# A nanobody against a plasmid maintenance system killer protein

The starting design is a nanobody modelled against a bacterial plasmid maintenance system killer protein. Its CDR1 and CDR2 loops sit over the end of a target helix and the stretch that follows, while CDR3 reaches toward the target's N-terminal region.

Target sequence: MITGFGSKTDQDIYDGTNSKHSRKLPNELHEKARRLLDQINASPSLDVLRVPPGNQLQKLGGNLKGFWSLRINDQWRIIFRWKENDAHDVDVTDYH

Starting design: DVQLVESGGGLVQAGGSLRLSCAASGFTFSNAYMYWGRQAPGKGREWVSFISPDGLWIAYASSVKGRFTISRDNAKNTLYLQMNNLKPEDTALYYCAKNDRRSYDEKLLSWGQGTQVTVSS

This is the structural model for those sequences.
């Protein structure tokens, strides 16, 4: 389950709130982003997130060590920490 | 109010089969992510299987993969678990659960009371 978001932008996207924060993500990507956030919230384990096609679950390194990512498209990802079947610091980010 | 009622448990010989049912009411079943979990004596709860609302995203714990099959009938508001090739280590209280996506509180899971499965050697 998701226990925390990295910013108000991420929270507004997940809640379906149209705000200056949520509009930072291009509008055409909001449905995909919410679907991926719902999957992160519902998944019983990290490895289960690999099952849906196109998710491209990756472990991140460097200054993002401890984070995982799911792909929205070539430019945007959802990053998060995973501990004890919960997702933390969930952030929809421009990652290209 | 959310109600989840499990049935189909019982005593079965090793290698046998059982089919569990979970009757759901008090929510829109067809919108819910649904789970089977179990709790063996003296152990914590573990997830067993998971199914998305449309039934297209299915997953199993490694200990049951290939032996158990989750399914749902959204017209009957019923979740199923087909358990084949049962082993003594499958002995547990089996319960169904739903994930409730509520604003700002993702920890709300609703659980049934459970149905006992006992596998004798």

Numbering is sequential along each chain and follows no antibody scheme. Binder Tyr33, Tyr35 and Phe50 gather around target Ala42, and binder Trp47, Trp57 and Ala59 around target Val48. In CDR3, Arg101 spans target Tyr14 and Asp38, while Lys107 and Leu109 meet target Met1.

Structures and outcomes alike are computed rather than measured, with each effect inferred by comparing the scores of predicted interfaces. Each variant is made from, and judged against, the best design so far, called the baseline.

## CDR3 and the flanking aromatic residues

Trp57Val + Arg101Gly + Glu106Trp ranks worse than the starting design. In the baseline, Trp57 spreads over target Gln39, Ser43, Val48, Leu49, Val51 and Pro52. Arg101 forms a salt bridge with target Asp38 and a hydrogen bond to the backbone of target Tyr14, whereas Glu106 only grazes target Met1. The variant cannot be placed reliably, plausibly because large, well-engaged side chains are cut away.

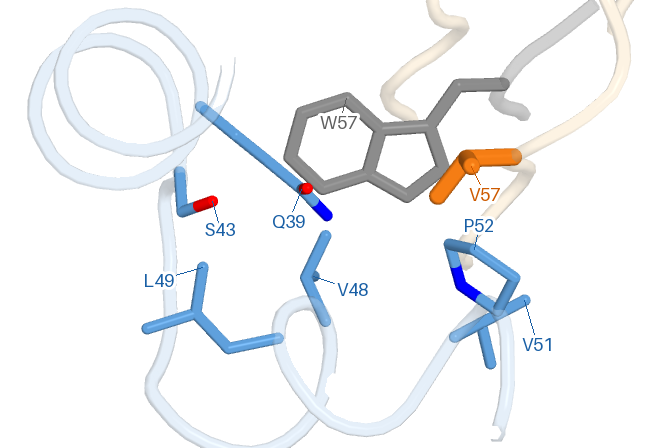
Trp57Val beside target Gln39, Val48 and Val51, with the old side chain gray, the new one orange and target residues blue. These views use one predicted model apiece and draw its polar contacts as dashes; the text counts only contacts that most of the models share.

Asp100Asn + Arg102Tyr is superior by the score and becomes the baseline. Neither old residue has a steady partner. In a shifted pose, Tyr102 lies against target Ile2, Thr3, Gly4, Phe5 and Tyr14, hydrogen-bonding to the Thr3 backbone and, through its own backbone, to Tyr14. The Asn100 backbone bonds to target Asn41. Binder Leu108 replaces Lys107 at target Met1, and binder Tyr104 leaves target Gln11. A ring seems suited to this largely nonpolar patch, though either mutation may contribute.

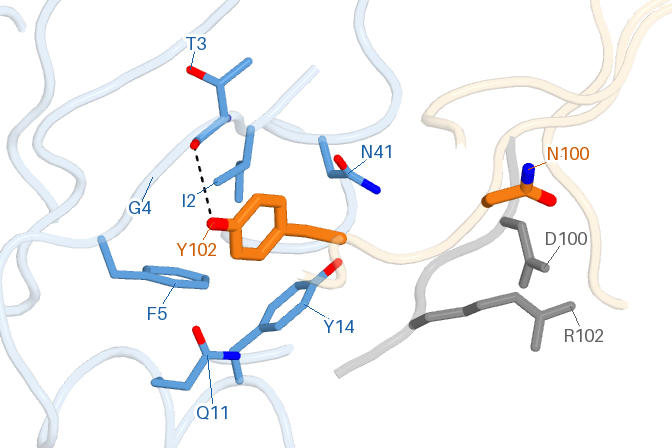
Asp100Asn + Arg102Tyr near target Ile2, Phe5, Tyr14 and Asn41, with the old binder laid onto the new pose.

Tyr33Ile + Arg101His ranks far worse. It removes the ring resting on target Ala42 and the long cation linking target Tyr14 and Asp38. Histidine, shorter and mostly neutral, is probably a poor substitute, but the predicted pose is too uncertain to show this.

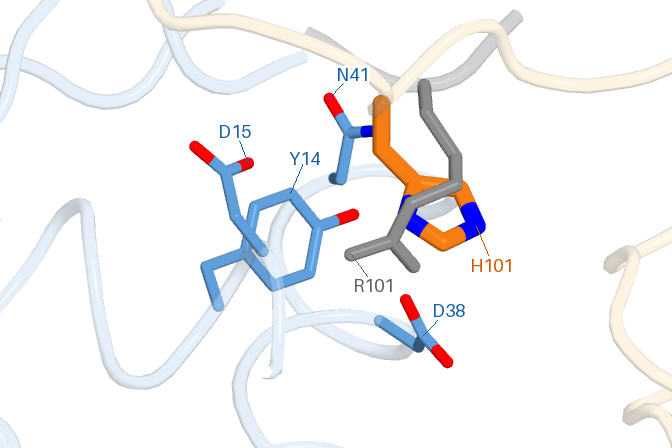
Arg101His with target Tyr14, Asp15, Asp38 and Asn41.

Tyr102Phe + Tyr104Arg ranks about level with the baseline, which stays. Phe102 covers the same patch as tyrosine and lacks only the hydrogen bond to target Thr3. Binder position 104 has no lasting contact before or after. The ring at 102 thus appears to matter more than its hydroxyl.

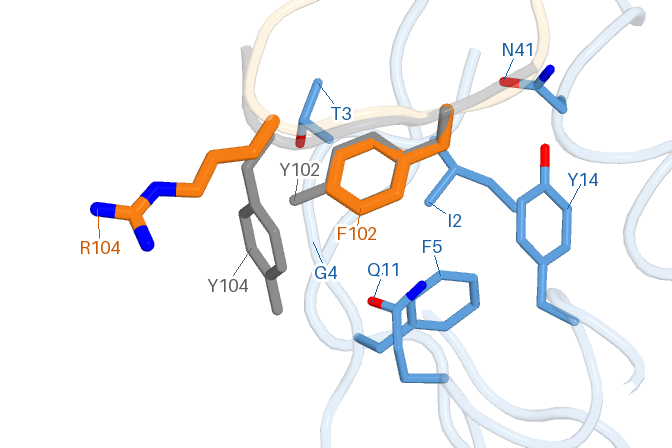
Tyr102Phe + Tyr104Arg with target Thr3, Phe5, Gln11 and Tyr14.

With Tyr33Lys + Tyr35Asn, the design is far inferior by the score. Both tyrosines engage target Ala42, the first by packing and the second by a hydrogen bond to its backbone. No dependable pose emerges, which suggests that a flexible cation and a short amide cannot together fill these roles.

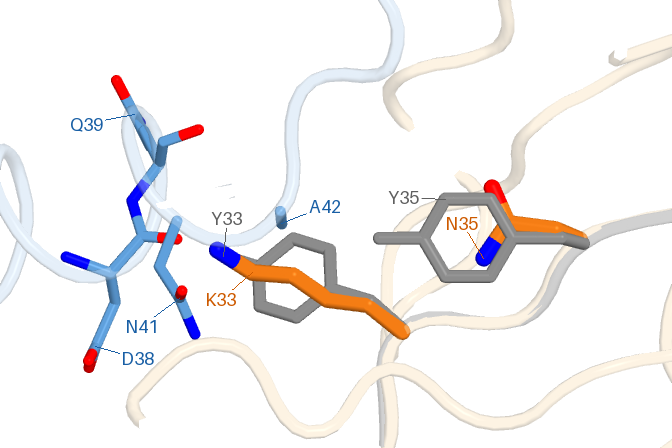
Tyr33Lys + Tyr35Asn near target Asp38 and Ala42, with the variant laid onto the baseline pose.

Asn99Leu + Tyr102Ile also ranks far worse. Baseline Asn99 only brushes target Met1, Asn41 and Ala42, so the more evident loss is the flat Tyr102 ring, which branched isoleucine may not imitate. The new contacts cannot be assigned with confidence.

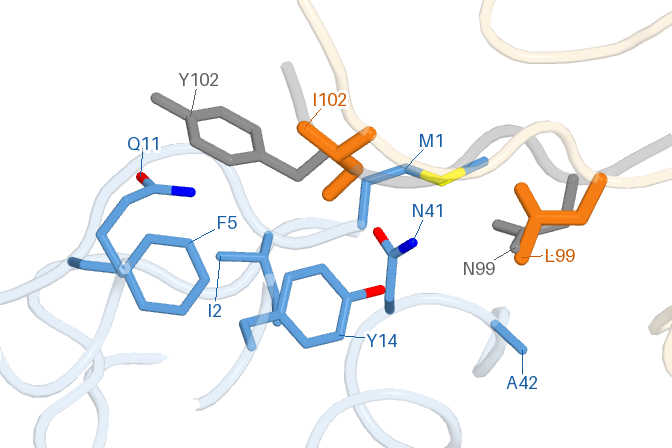
Asn99Leu + Tyr102Ile with target Met1, Phe5, Tyr14 and Ala42.

Tyr33Ile + Arg101Gln + Tyr102Arg is far inferior to the baseline. The rings facing target Ala42 and Phe5 disappear along with the charge paired to target Asp38. The binder's placement becomes uncertain, and the cost cannot be divided among the mutations.

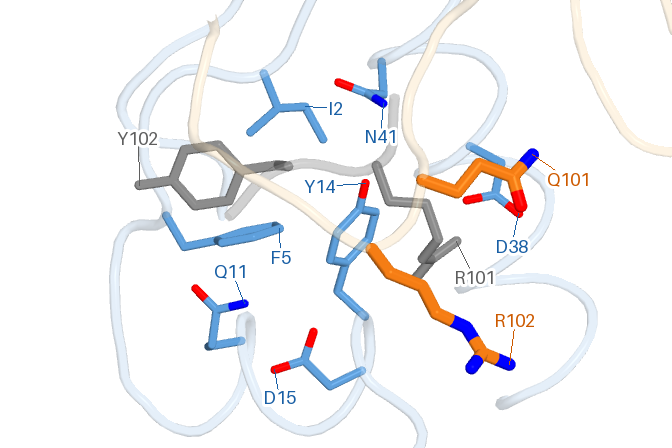
Arg101Gln + Tyr102Arg near target Phe5, Tyr14 and Asp38, with the variant laid onto the baseline pose.

## Around target Ala42, Pro44 and Val48

Asn99Val + Tyr104Ser + Leu108Pro ranks far better, and all three mutations are carried forward. Val99 settles against target Ala42, where asparagine makes only glancing contact, and binder Tyr35 gains contact with target Pro44. Pro108 keeps leucine's place at target Met1, while Ser104 remains unengaged. Valine plausibly suits the alanine methyl group and proline may stiffen CDR3, but neither effect is isolated.

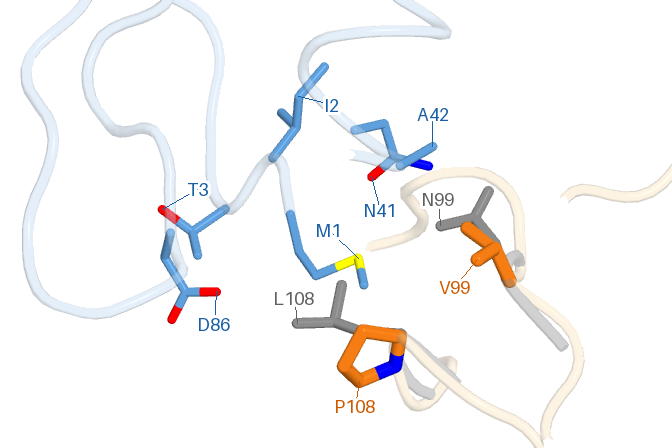
Asn99Val + Leu108Pro with target Met1, Asn41 and Ala42.

Tyr35Arg + Phe50Ile is superior by the score and gives the next baseline. Binder Arg35 preserves tyrosine's hydrogen bond to the target Ala42 backbone and its contact with target Pro44, though not with Met1. Ile50, like phenylalanine, covers target Ala42 and Pro44. Nearby, Tyr33 gains contact with target Asp38, while Trp57 moves its hydrogen bond from the backbone of target Val48 to that of Val51 and leaves target Ser43 and Leu49. The benefit may lie in this resettling, since contacts at the mutated positions do not explain it.

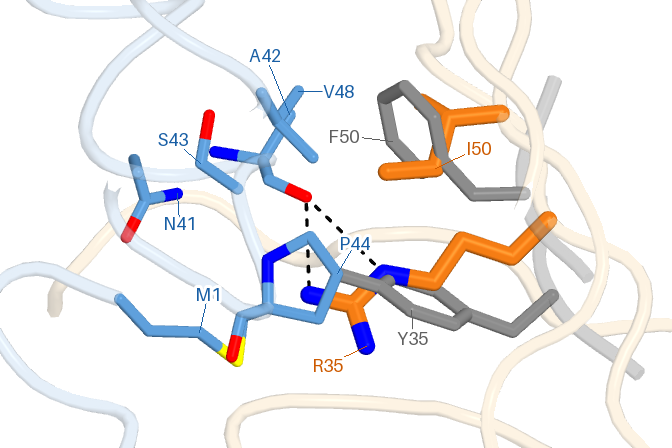
Tyr35Arg + Phe50Ile with target Ala42, Pro44 and Val48.

Trp57Asn + Ala59Phe ranks worse. Phe59 extends alanine's contact with target Val48 to Val51. Asn57, however, merely skims target Pro52, giving up tryptophan's packing against target Gln39 and Val48 and its hydrogen bond to Val51. Added bulk at 59 apparently does not repay the loss of the indole.

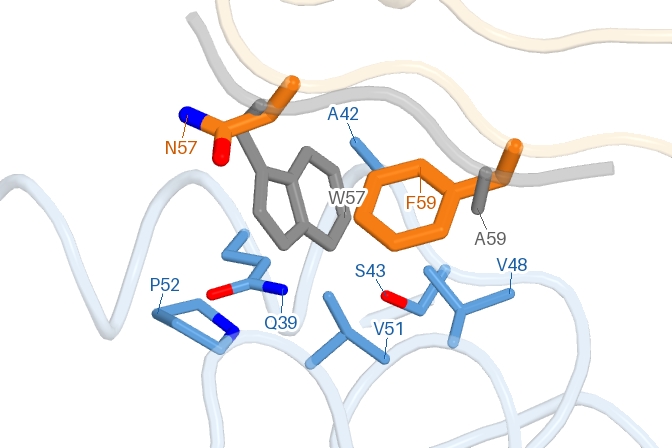
Trp57Asn + Ala59Phe with target Gln39, Val48, Val51 and Pro52.

## Binder position 33 and the contacts at target Met1

By the score, Tyr33Arg + Leu109Thr is far inferior. Baseline Tyr33 lies across target Asp38 and Ala42, and Leu109 against target Met1. Although arginine might be expected to pair with the aspartate, the prediction offers no trustworthy arrangement to support that pairing.

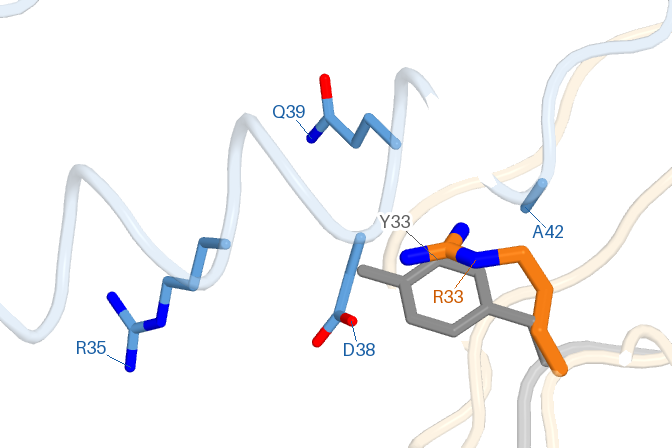
Tyr33Arg with target Arg35, Asp38, Gln39 and Ala42.

Tyr33Arg + Pro108Ala likewise ranks far worse. Here the second mutation removes the proline touching target Met1, and the pose is again unresolved. Suspicion falls on the shared Tyr33Arg, which trades a rigid ring for a flexible charged chain, though it never appears alone.

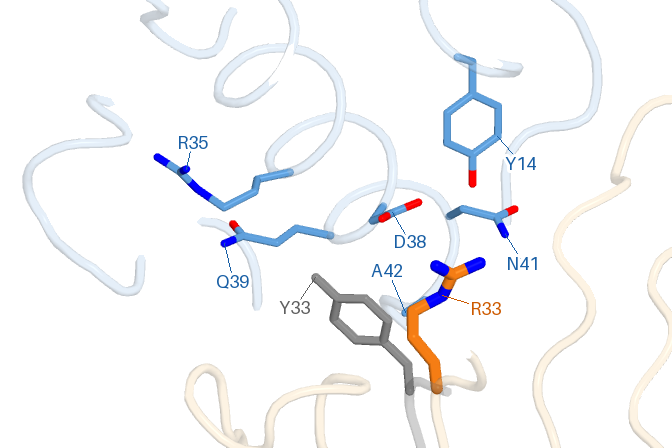
Tyr33Arg among target Tyr14, Arg35, Asp38 and Ala42.

Tyr33Ile + Pro108Val is far inferior as well. Ile33 still touches target Asp38 and Ala42, and Val108 still meets target Met1. Yet binder Arg35 loses its hold on target Ala42 and Pro44, and Tyr102 slips off target Gly4. The original side chains may therefore help position other parts of the interface.

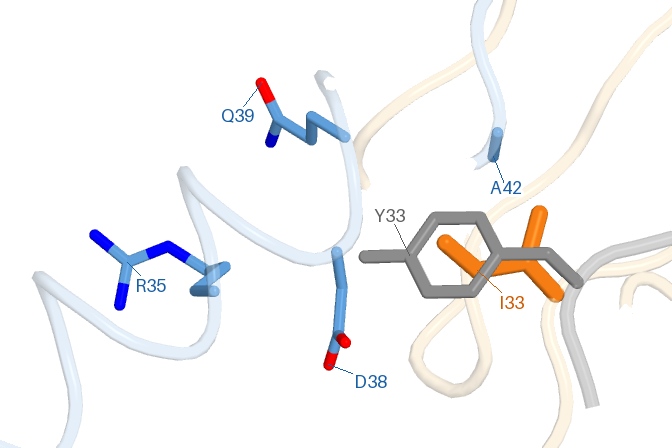
Tyr33Ile with target Asp38, Gln39 and Ala42.

## The target's N-terminal patch and the CDR2 edge

Tyr33Arg + Tyr102Trp ranks far worse. The tyrosines facing target Ala42 and the N-terminal patch are both replaced, and no reliable complex is predicted. Because Tyr33Arg also accompanies other large declines, this says little about whether tryptophan fits at 102.

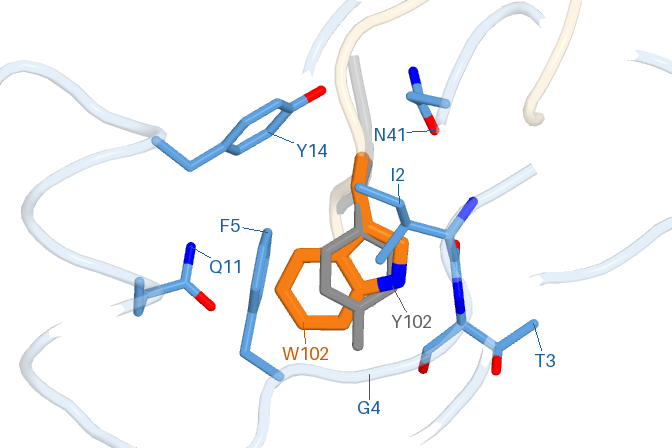
Tyr102Trp with target Ile2, Thr3, Phe5 and Tyr14.

Val99Gln + Asn100Asp + Tyr102Arg is far inferior by the score. Gln99 retains contact with target Ala42, and Asp100 the backbone hydrogen bond to target Asn41. Arg102 reaches target Ile2, Phe5 and Tyr14 but loses Thr3 and Gly4. Binder Arg35 and Leu109 also part from target Pro44 and Met1, respectively. Thinner packing and the burial of polar groups are both possible costs.

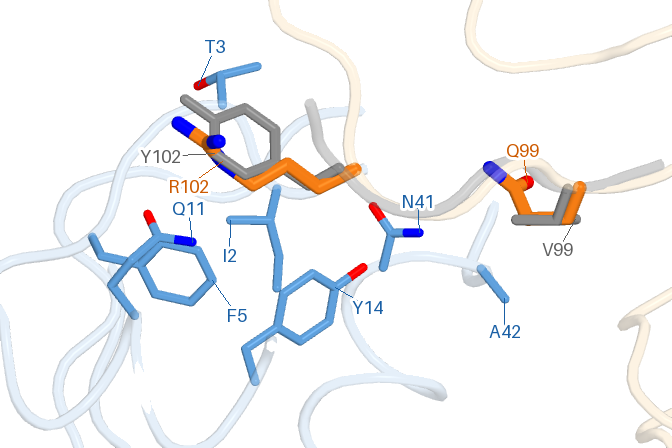
Val99Gln + Tyr102Arg with target Ile2, Phe5, Tyr14 and Ala42.

Ala59Val + Leu109Thr leaves the ranking essentially unchanged and is not kept. Val59 touches target Val51 as well as Val48, and binder Ile50 gains target Val48, while Thr109 nearly loses target Met1. These changes may be minor or may cancel. The result also points to Tyr33Arg as the likelier liability in its earlier pairing with Leu109Thr.

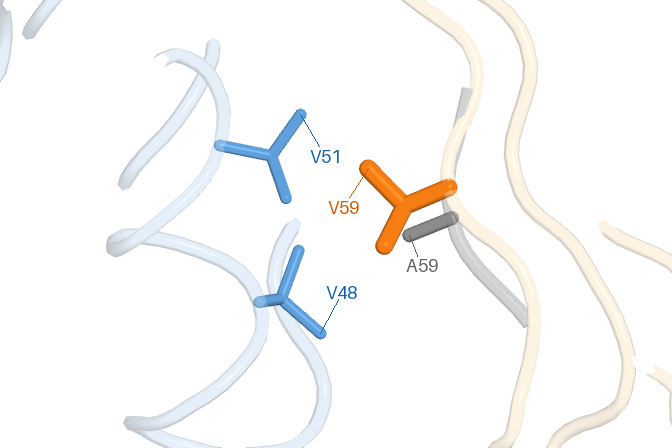
Ala59Val with target Val48 and Val51.

Ile50Thr + Tyr102Lys ranks far worse. Thr50 loses target Pro44 and scarcely reaches Ala42. Lys102 keeps only target Ile2 and Thr3, without tyrosine's hydrogen bonds, and Leu109 leaves target Met1. The more polar replacements seem to cover both nonpolar surfaces poorly.

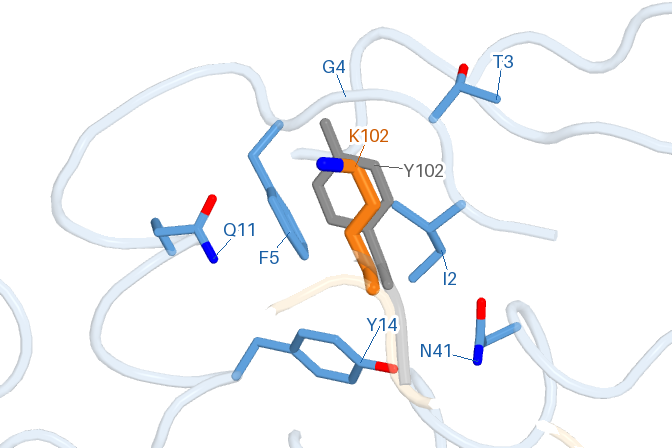
Tyr102Lys with target Ile2, Thr3, Phe5 and Tyr14.

Arg35Glu + Trp57Leu is far inferior to the baseline. The binder adopts a different pose, in which its Glu35 forms a salt bridge with the target's own Arg35 in place of the contacts with target Ala42 and Pro44. Leu57 has no steady partner, whereas tryptophan engages target Gln39, Val48 and Val51. The new ion pair apparently cannot make up for these losses.

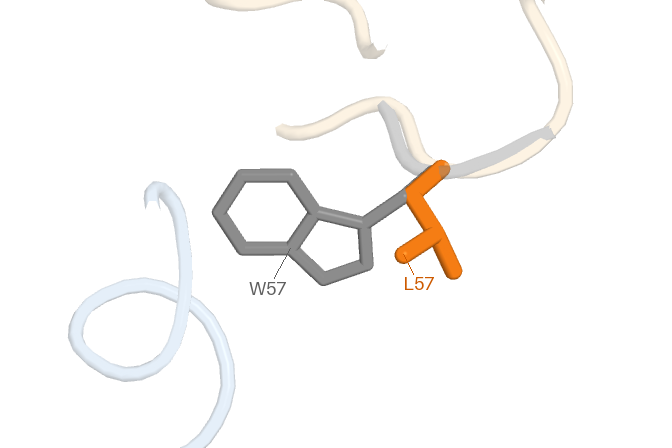
Trp57Leu, with the old binder laid onto the new pose and no target residue near enough to draw.

## The whole interface

The best design carries Tyr35Arg + Phe50Ile + Asn99Val + Asp100Asn + Arg102Tyr + Tyr104Ser + Leu108Pro. It ranks far better than the start, and its interface is predicted with confidence.

Final design: DVQLVESGGGLVQAGGSLRLSCAASGFTFSNAYMRWGRQAPGKGREWVSIISPDGLWIAYASSVKGRFTISRDNAKNTLYLQMNNLKPEDTALYYCAKVNRYSSDEKPLSWGQGTQVTVSS

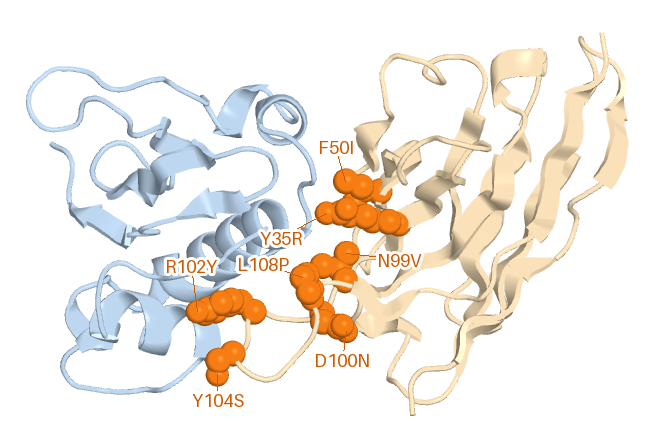
The final complex, with the target pale blue, the binder pale orange and side chains that differ from the start as orange spheres.

Against the target's N-terminal residues and Tyr14, the predictions favor a tyrosine or phenylalanine ring at binder position 102. Beside it, they favor keeping Arg101 on target Tyr14, although its salt bridge to target Asp38 is absent from the final model, and Asn100 with its backbone bonded to target Asn41.

Around target Ala42 and Pro44, they favor binder Tyr33, compact nonpolar Val99 and Ile50, and a long hydrogen-bond donor such as arginine at 35. Binder Trp47 and Trp57 cover target Val48, and Pro108 meets target Met1. Binder positions 59, 104 and 109 appear more tolerant.

The predictions disfavor replacing binder Tyr33 or Arg101, shrinking Trp57, placing a short polar or acidic residue at 35, and putting a nonaromatic side chain at 102. Because every variant combines mutations, each of these preferences is an inference from the pattern across variants.